Biochemist: The target is ribosome-binding factor A from a Gammaproteobacteria bacterium: MAREFHRSDRVGEELQRALSEIIRDKLDDPRFRLVTITEVKLTRDLSHARVFVSTLDDTDHKEVVDALGRATGFMRGELGRRLVIRAVPQLHFEYDETLEQGQRLRSLIDEAVADDRQRADDEAD

The starting binder is a nanobody, numbered sequentially rather than by an antibody scheme: DVQLVESGGGLVQPGGSLRLSCAASESISRVLMMAWYRQGPGEQRELVAVIYISGSTDYADSVKGRFTISRDNAKNMVYLLMSNLRPEDTAVYYCNRVDGDPWGQGTQVTVSS

Predicted starting complex, target first:
């Protein structure tokens, strides 16, 4: 399925910037102080946006996502004030597991290396 | 009810240049996507170039490297600079917000020897 001009990618980038400003400037919840939007993926028809977030602190990931979810109406209102767009997409917040998955993969590699050393030592016996 | 008036079209020889203008009746500074479209004889209207609110741009493959879209928010203008024009660029050119209605009258560009 060829996408003309990759518009959903470009609009996602514009929404990422606008939503980041809204979270920083208009939401005063301390759980969001270190929240970063890492990616916005839109559906082809631009009606739904998956908004991936991460945080630099130890706030519970589920708690952050749930709190953002409760603020979607406010944030959609702010998007409508900032952007002239036919329809503001529905916002679906998800935690960005990429950093955590990268650390998890590294841990699995470290474990596999340790297991290989253990097996080599056992076989030398 | 945003009105968009296209101008700057005309007859030009192959290899020539034209600058199209689009005057908006309301502020475009918050418009997420402004675009130029074109419709050749017997053809469907096609997207030619998009400029986003951030200033990023996208182009149809057929015009990449030859056309440049720009916007001047202070003047409520969108431009299309067309260079190295070819006969296949002959069309009526329209300016609109992406997903916008209705369409203006457009401006005719004819590239002919």

How does it sit?

Structural biologist: Every structure and outcome here is a model's prediction, with no experiment behind it. In CDR1, binder Arg30 and Leu32 form backbone hydrogen bonds with target Val84, and Leu32 rests against target Val11, Glu14 and Ile85. Binder Leu47, Val50, Asp58 and Ala60 gather around target Phe5. CDR2 also meets the target helix carrying Arg10 and Glu14, while CDR3 reaches target Arg7 and Arg86.

Biochemist: Are the binder changes p.Ile53Ser and p.Ser54Leu likely to reinforce the interaction?

Structural biologist: No, they likely undermine it severely. In the parent, binder Ile53 lies against target Glu14 and Leu83, and Ser54 hydrogen-bonds to that glutamate. The mutant has no reliable pose. Reversing the nonpolar and polar side chains may mismatch both sites, and the starting design remains the parent.

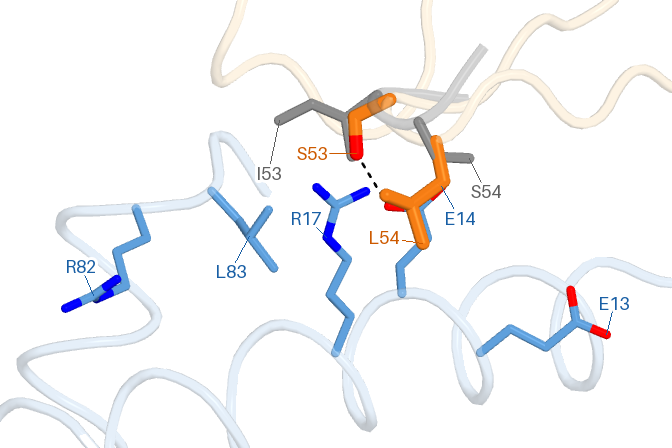
Changes p.Ile53Ser and p.Ser54Leu near target Glu14, Arg17 and Leu83, with old side chains gray, new ones orange and target residues blue. Only one of the repeated predictions is pictured each time, with dashes for its possible hydrogen bonds; the text counts only contacts that most of the models share.

Biochemist: Is p.Val50Ile likely to make the binder stickier?

Structural biologist: Yes, likely stickier. Binder Ile50, in CDR2, keeps valine's contact with target Phe5 and also reaches Arg7. Elsewhere, framework Asp61 gains a backbone hydrogen bond with target Glu4, despite their like charges. The extra carbon probably fills spare room beside the aromatic ring. This mutant becomes the parent.

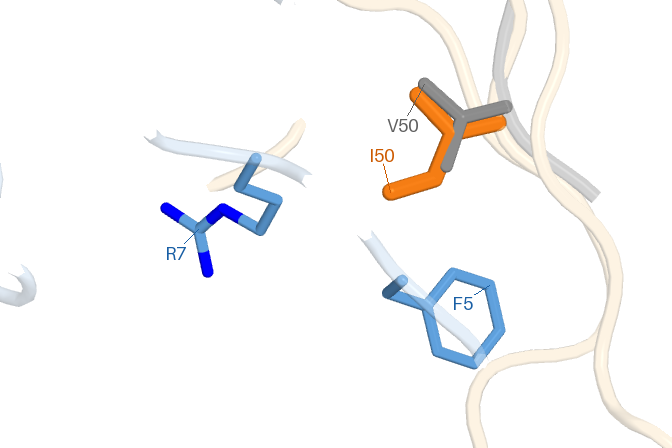
Change p.Val50Ile beside target Phe5 and Arg7.

Biochemist: Does binding get worse or better with p.Ile53Val and p.Ser54Arg?

Structural biologist: Better, most likely, and both carry forward. Binder Val53 touches target Glu14 and Leu83, where this parent's isoleucine touches only Glu14. Binder Arg54 replaces serine's hydrogen bonds to Glu14 with a salt bridge. That pairing may outweigh its closeness to target Arg17 and a lost bridge from binder Asp99 to target Arg7, though neither change is isolated.

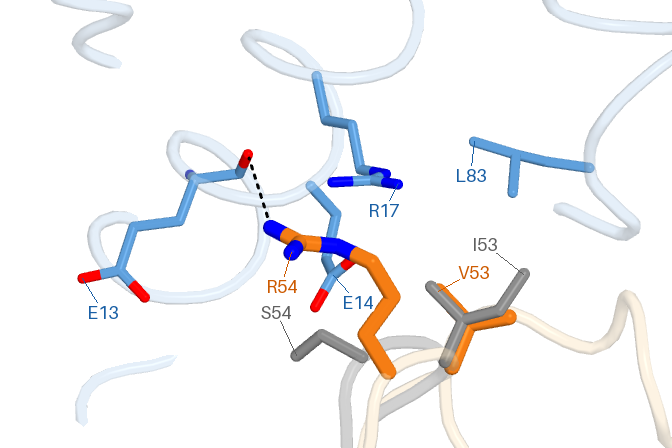
Changes p.Ile53Val and p.Ser54Arg with target Glu14, Arg17 and Leu83.

Biochemist: Evaluate p.Asp58Ala: better binder, worse binder, or equivalent?

Structural biologist: A far worse binder, by prediction. Binder Asp58 lies against target Phe5, hydrogen-bonds to His6 and forms a salt bridge with Arg10. The mutant cannot be placed with confidence, plausibly because a methyl group supplies none of the carboxylate's polar interactions.

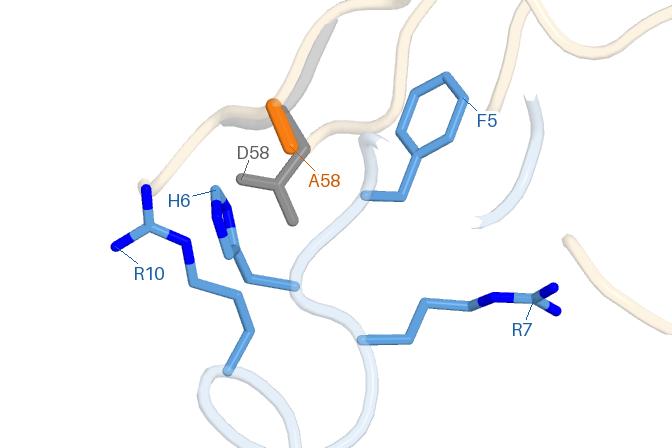
Change p.Asp58Ala laid onto the parent's pose, with target Phe5, His6 and Arg10.

Biochemist: Do p.Met33Gln and p.Ser56Gln reduce binding?

Structural biologist: Yes, predicted binding falls sharply. Binder Met33 rests against target Arg7 and Val11, whereas glutamine only grazes Val11. Binder Gln56 adds a hydrogen bond to target Arg10, but neighboring Thr57 loses its own. Lost packing at 33 with nothing in return may be the cost, though either change could contribute.

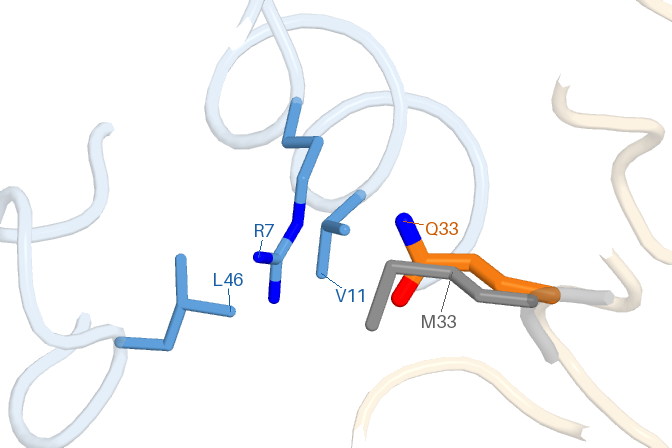
Change p.Met33Gln with target Arg7, Val11 and Leu46.

Biochemist: Is the interaction likely to be reinforced by p.Ile50Ser and p.Tyr59Pro?

Structural biologist: No, likely badly undermined, and no dependable pose emerges. Serine probably cannot replace binder Ile50 against target Phe5 and Arg7. Binder Tyr59 only brushes target Glu4 and Phe5, but proline could distort the strand that carries Asp58.

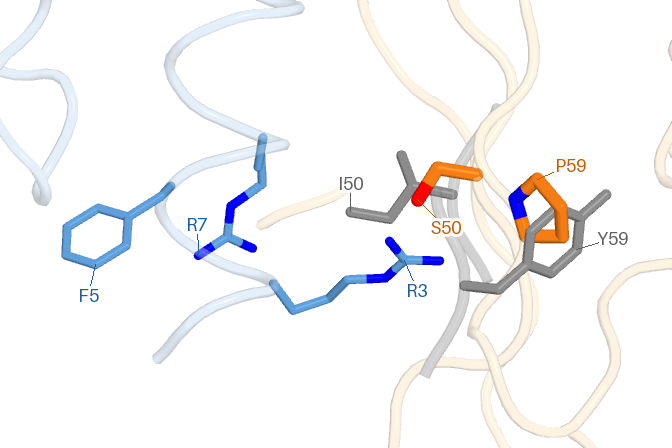
Changes p.Ile50Ser and p.Tyr59Pro near target Arg3, Phe5 and Arg7.

Biochemist: Are p.Val31Ile, p.Met33Glu and p.Gly100Tyr likely to make the binder stickier?

Structural biologist: Yes, likely stickier, and all three enter the parent. Binder Ile31 keeps the contact with target Val84. Binder Glu33 still touches target Val11 and now forms a salt bridge with Arg7, as does binder Asp99. In CDR3, where glycine has no steady partner, Tyr100 lies against target Ile85 and Arg86 and hydrogen-bonds to their backbone. Charge pairing and added surface may both help, but the credit cannot be divided.

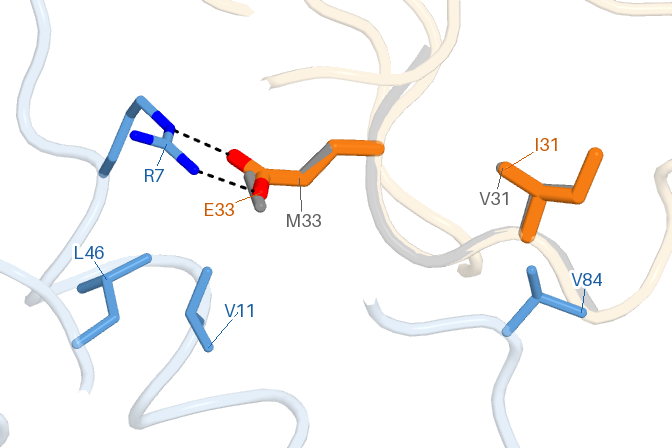
Changes p.Val31Ile and p.Met33Glu with target Arg7, Val11 and Val84.

Biochemist: Is binding worse or better with p.Arg30Ile and p.Leu32Asp?

Structural biologist: Much worse, most likely, with no trustworthy pose. In the parent, both residues pair with the backbone of target Val84, and Arg30 also engages target Arg81 and Arg82. Aspartate at 32 would put a negative charge beside nonpolar target Val11 and Ile85 and acidic Glu14, which looks unfavorable. Losing the arginine may add to the damage.

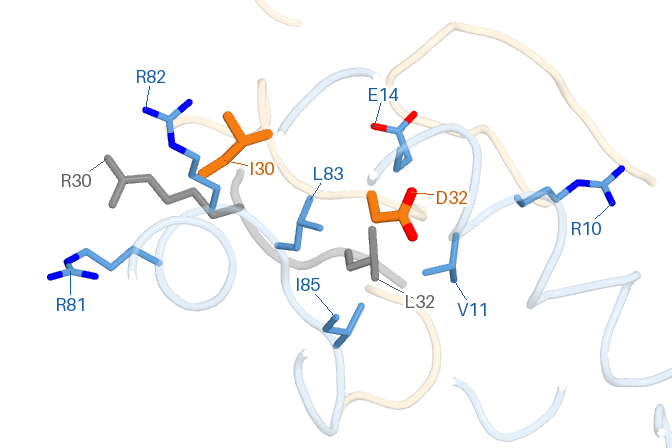
Changes p.Arg30Ile and p.Leu32Asp among target Val11, Glu14, Arg81, Arg82 and Ile85.

Biochemist: How does p.Arg54Phe rate: better, worse, or equivalent?

Structural biologist: A far worse binder is expected. Phenylalanine still lies against target Glu14 and Arg17 and makes a backbone hydrogen bond with Glu14, but the salt bridge disappears. Binder Tyr100 also loses its hydrogen bonds to the target. Position 54 seems to need a polar partner for the glutamate more than it needs bulk.

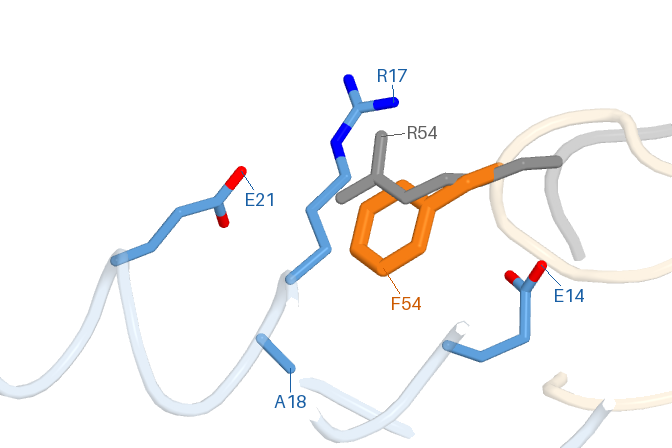
Change p.Arg54Phe with target Glu14, Arg17, Ala18 and Glu21.

Biochemist: Do p.Val53Tyr, p.Asp58Trp and p.Asp99Trp reduce binding?

Structural biologist: Yes, modelled binding drops steeply, and the pose is uncertain. Binder Asp58 and Asp99 pair with target Arg10 and Arg7 respectively, and tryptophan can form neither salt bridge. Tyrosine may also crowd the spot that binder Val53 occupies against target Glu14 and Leu83.

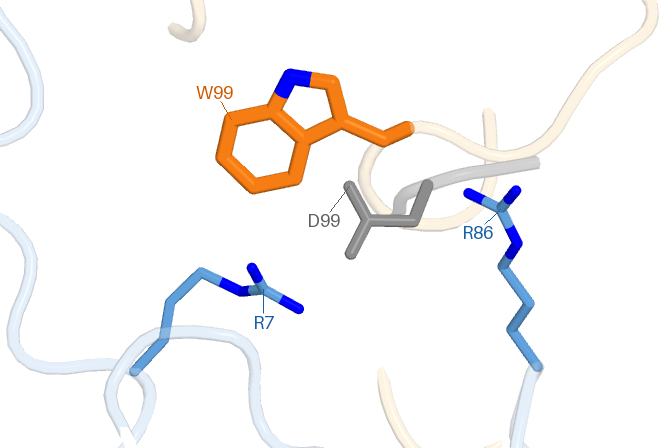
Change p.Asp99Trp laid onto the parent's pose, with target Arg7 and Arg86.

Biochemist: Is p.Asp58Ser likely to reinforce the interaction?

Structural biologist: No, it likely undermines it greatly. Binder Ser58 still touches target Phe5 but gives up the salt bridge with Arg10, and binder Tyr100 loses hold of target Ile85. Since alanine also fares poorly here, the negative charge appears to be what counts.

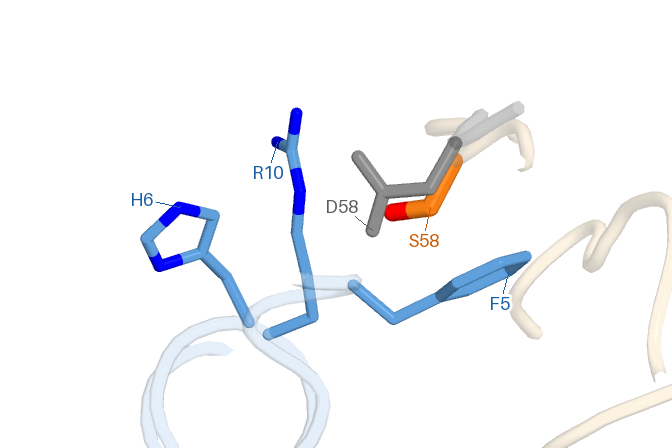
Change p.Asp58Ser beside target Phe5, His6 and Arg10.

Biochemist: Would p.Leu32Val, p.Tyr52Ser and p.Tyr59Gln make the binder stickier?

Structural biologist: No, likely far less sticky. Binder Val32 retains target Val11 and the backbone bond to Val84, but trades Glu14 and Ile85 for Leu83. Binder Ser52 loses tyrosine's contact with target Arg10, while position 59 stays marginal. The smaller side chains probably leave the helix poorly covered, despite some new contacts elsewhere.

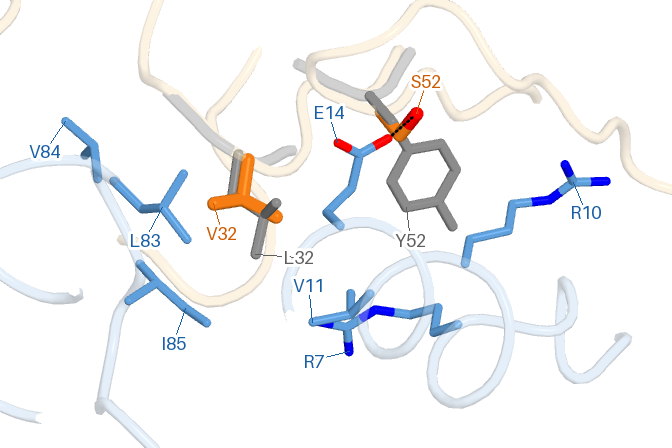
Changes p.Leu32Val and p.Tyr52Ser with target Arg10, Val11, Glu14, Leu83 and Ile85.

Biochemist: Does binding get worse or better with p.Arg54Ser and p.Tyr100Gly?

Structural biologist: Worse, most likely. Both restore starting residues. Binder Ser54 hydrogen-bonds to target Glu14 and Arg17, perhaps partly making up for the lost salt bridge. Binder Gly100 gives up target Ile85 and Arg86, and binder Asp99 loses its bridge to Arg7. Either change could account for the decline.

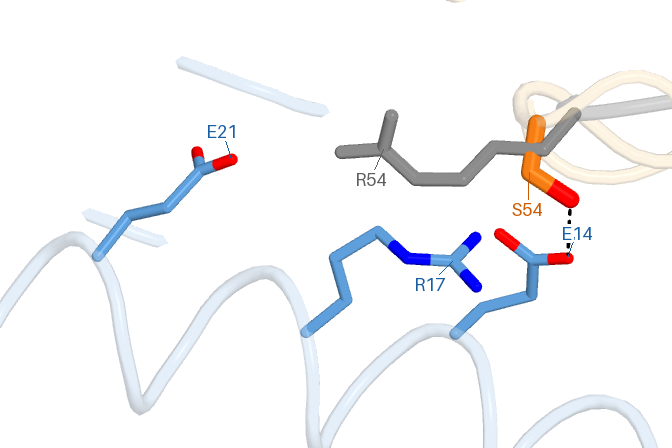
Change p.Arg54Ser near target Glu14, Arg17 and Glu21.

Biochemist: Evaluate p.Tyr52Pro: better, worse, or equivalent?

Structural biologist: Predicted to be far worse, without a convincing pose. Binder Tyr52 lies against target Arg10, and aromatic rings generally suit arginine. Proline removes that ring and constrains the backbone, so lost packing, a misshapen CDR2 or both could be responsible.

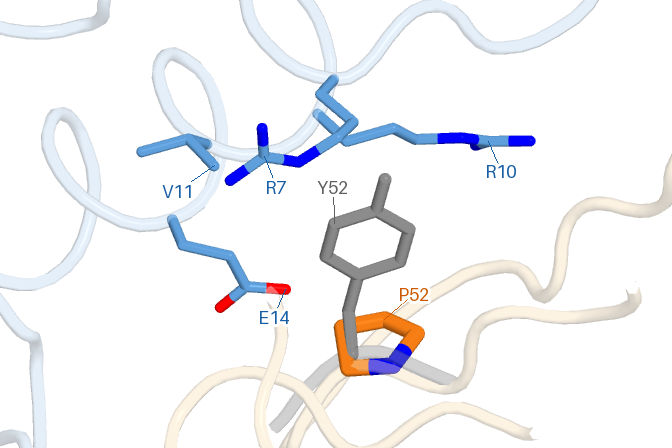
Change p.Tyr52Pro laid onto the parent's pose, with target Arg7, Arg10, Val11 and Glu14.

Biochemist: Does p.Ser56Val reduce binding?

Structural biologist: No, predicted binding roughly holds, and the parent keeps its serine. Binder Val56 settles against target Arg10, which serine only skims. Meanwhile, binder Thr57 loses its hydrogen bond to Arg10, and Tyr100 its contacts with target Ile85. Either the gain offsets those losses or these contacts matter little.

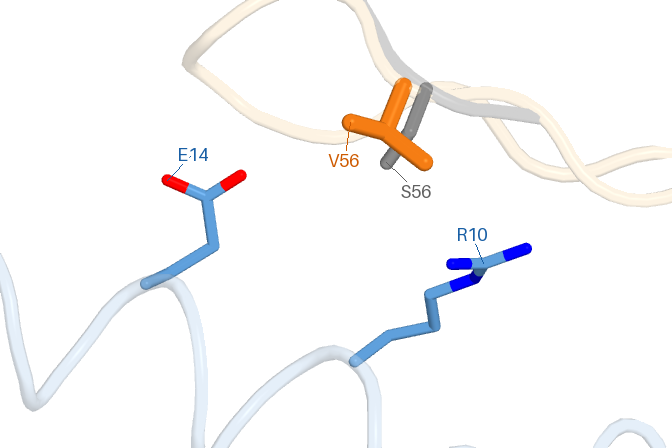
Change p.Ser56Val beside target Arg10 and Glu14.

Biochemist: Is the interaction likely to be reinforced by p.Ile31Met?

Structural biologist: No, likely heavily undermined. Binder Ile31 sits against target Val84, whereas methionine finds no consistent partner, and binder Tyr100 no longer rests on target Ile85. Valine and isoleucine both make the Val84 contact, suggesting that a compact, beta-branched side chain fits better than a long, flexible one.

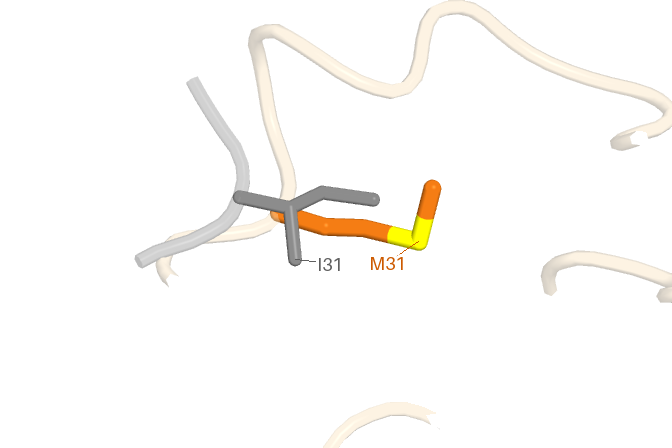
Change p.Ile31Met, with the parent laid onto the mutant's pose and no target residue near enough to draw.

Biochemist: Are p.Glu33Tyr and p.Tyr100Gly likely to make the binder stickier?

Structural biologist: No, likely much less sticky, and its placement is unresolved. The changes remove the binder's charge at 33, which pairs with target Arg7, and the ring that covers target Ile85 and Arg86. The same glycine accompanies a smaller decline when paired with p.Arg54Ser, hinting that a bulky, neutral residue at 33 adds its own penalty.

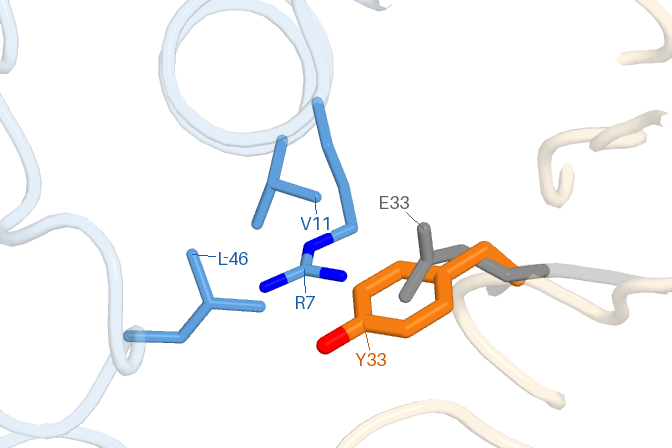
Change p.Glu33Tyr with target Arg7, Val11 and Leu46.

Biochemist: Is binding worse or better with p.Ser56Gly, p.Asp99Phe and p.Tyr100Asp?

Structural biologist: Far worse, most likely, with no credible pose. Binder Ser56 hardly meets the target, so suspicion falls on CDR3. Phenylalanine cannot keep Asp99's salt bridge with target Arg7, and aspartate lacks Tyr100's broad surface against target Ile85 and Arg86. Extra flexibility from glycine cannot be excluded.

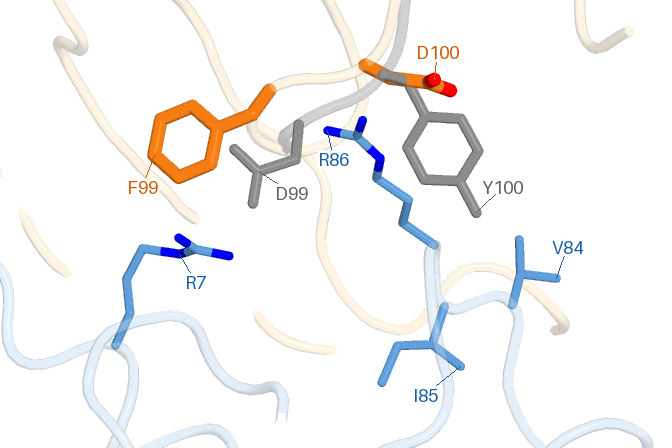
Changes p.Asp99Phe and p.Tyr100Asp laid onto the parent's pose, with target Arg7, Ile85 and Arg86.

Biochemist: Which design comes out best overall?

Structural biologist: The one carrying p.Val31Ile, p.Met33Glu, p.Val50Ile, p.Ile53Val, p.Ser54Arg and p.Gly100Tyr. It is predicted to bind far better than the starting design, with a confidently modelled interface. Its sequence is: DVQLVESGGGLVQPGGSLRLSCAASESISRILEMAWYRQGPGEQRELVAIIYVRGSTDYADSVKGRFTISRDNAKNMVYLLMSNLRPEDTAVYYCNRVDYDPWGQGTQVTVSS

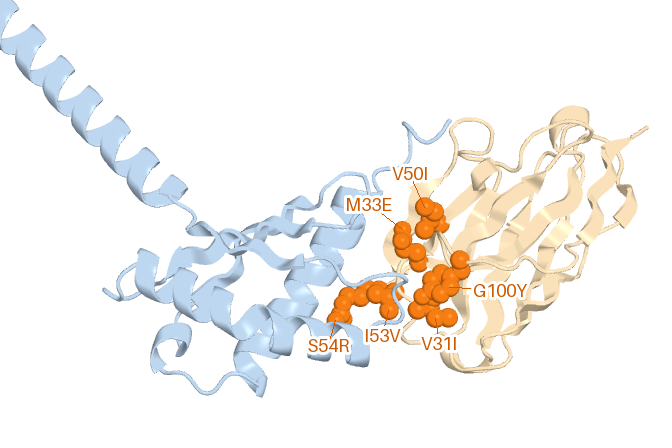
The whole final complex, with the target pale blue, the binder pale orange and side chains that differ from the start as orange spheres.

Biochemist: What does this target want from a binder?

Structural biologist: The predictions favor opposite charges along its helix: binder Asp58 facing target Arg10, binder Arg54 facing target Glu14, and binder Glu33 and Asp99 facing target Arg7. Single changes support positions 58 and 54, while the case for 33 and 99 rests on combined changes.

They also favor closely fitted packing around those charges. That means binder Ile50 against target Phe5, a beta-branched residue at 31 against target Val84, and Leu32 between target Val11 and Ile85, with the CDR1 backbone bonds intact. Tyrosines at 52 and 100 appear to suit target Arg10 and Arg86, while position 56 accepts serine or valine.

They disfavor neutral replacements at 58, phenylalanine at 54, methionine at 31 and proline at 52. With less certainty, because those changes come in groups, they also argue against shrinking or charging position 32 and against large aromatics in place of the acids at 33 and 99.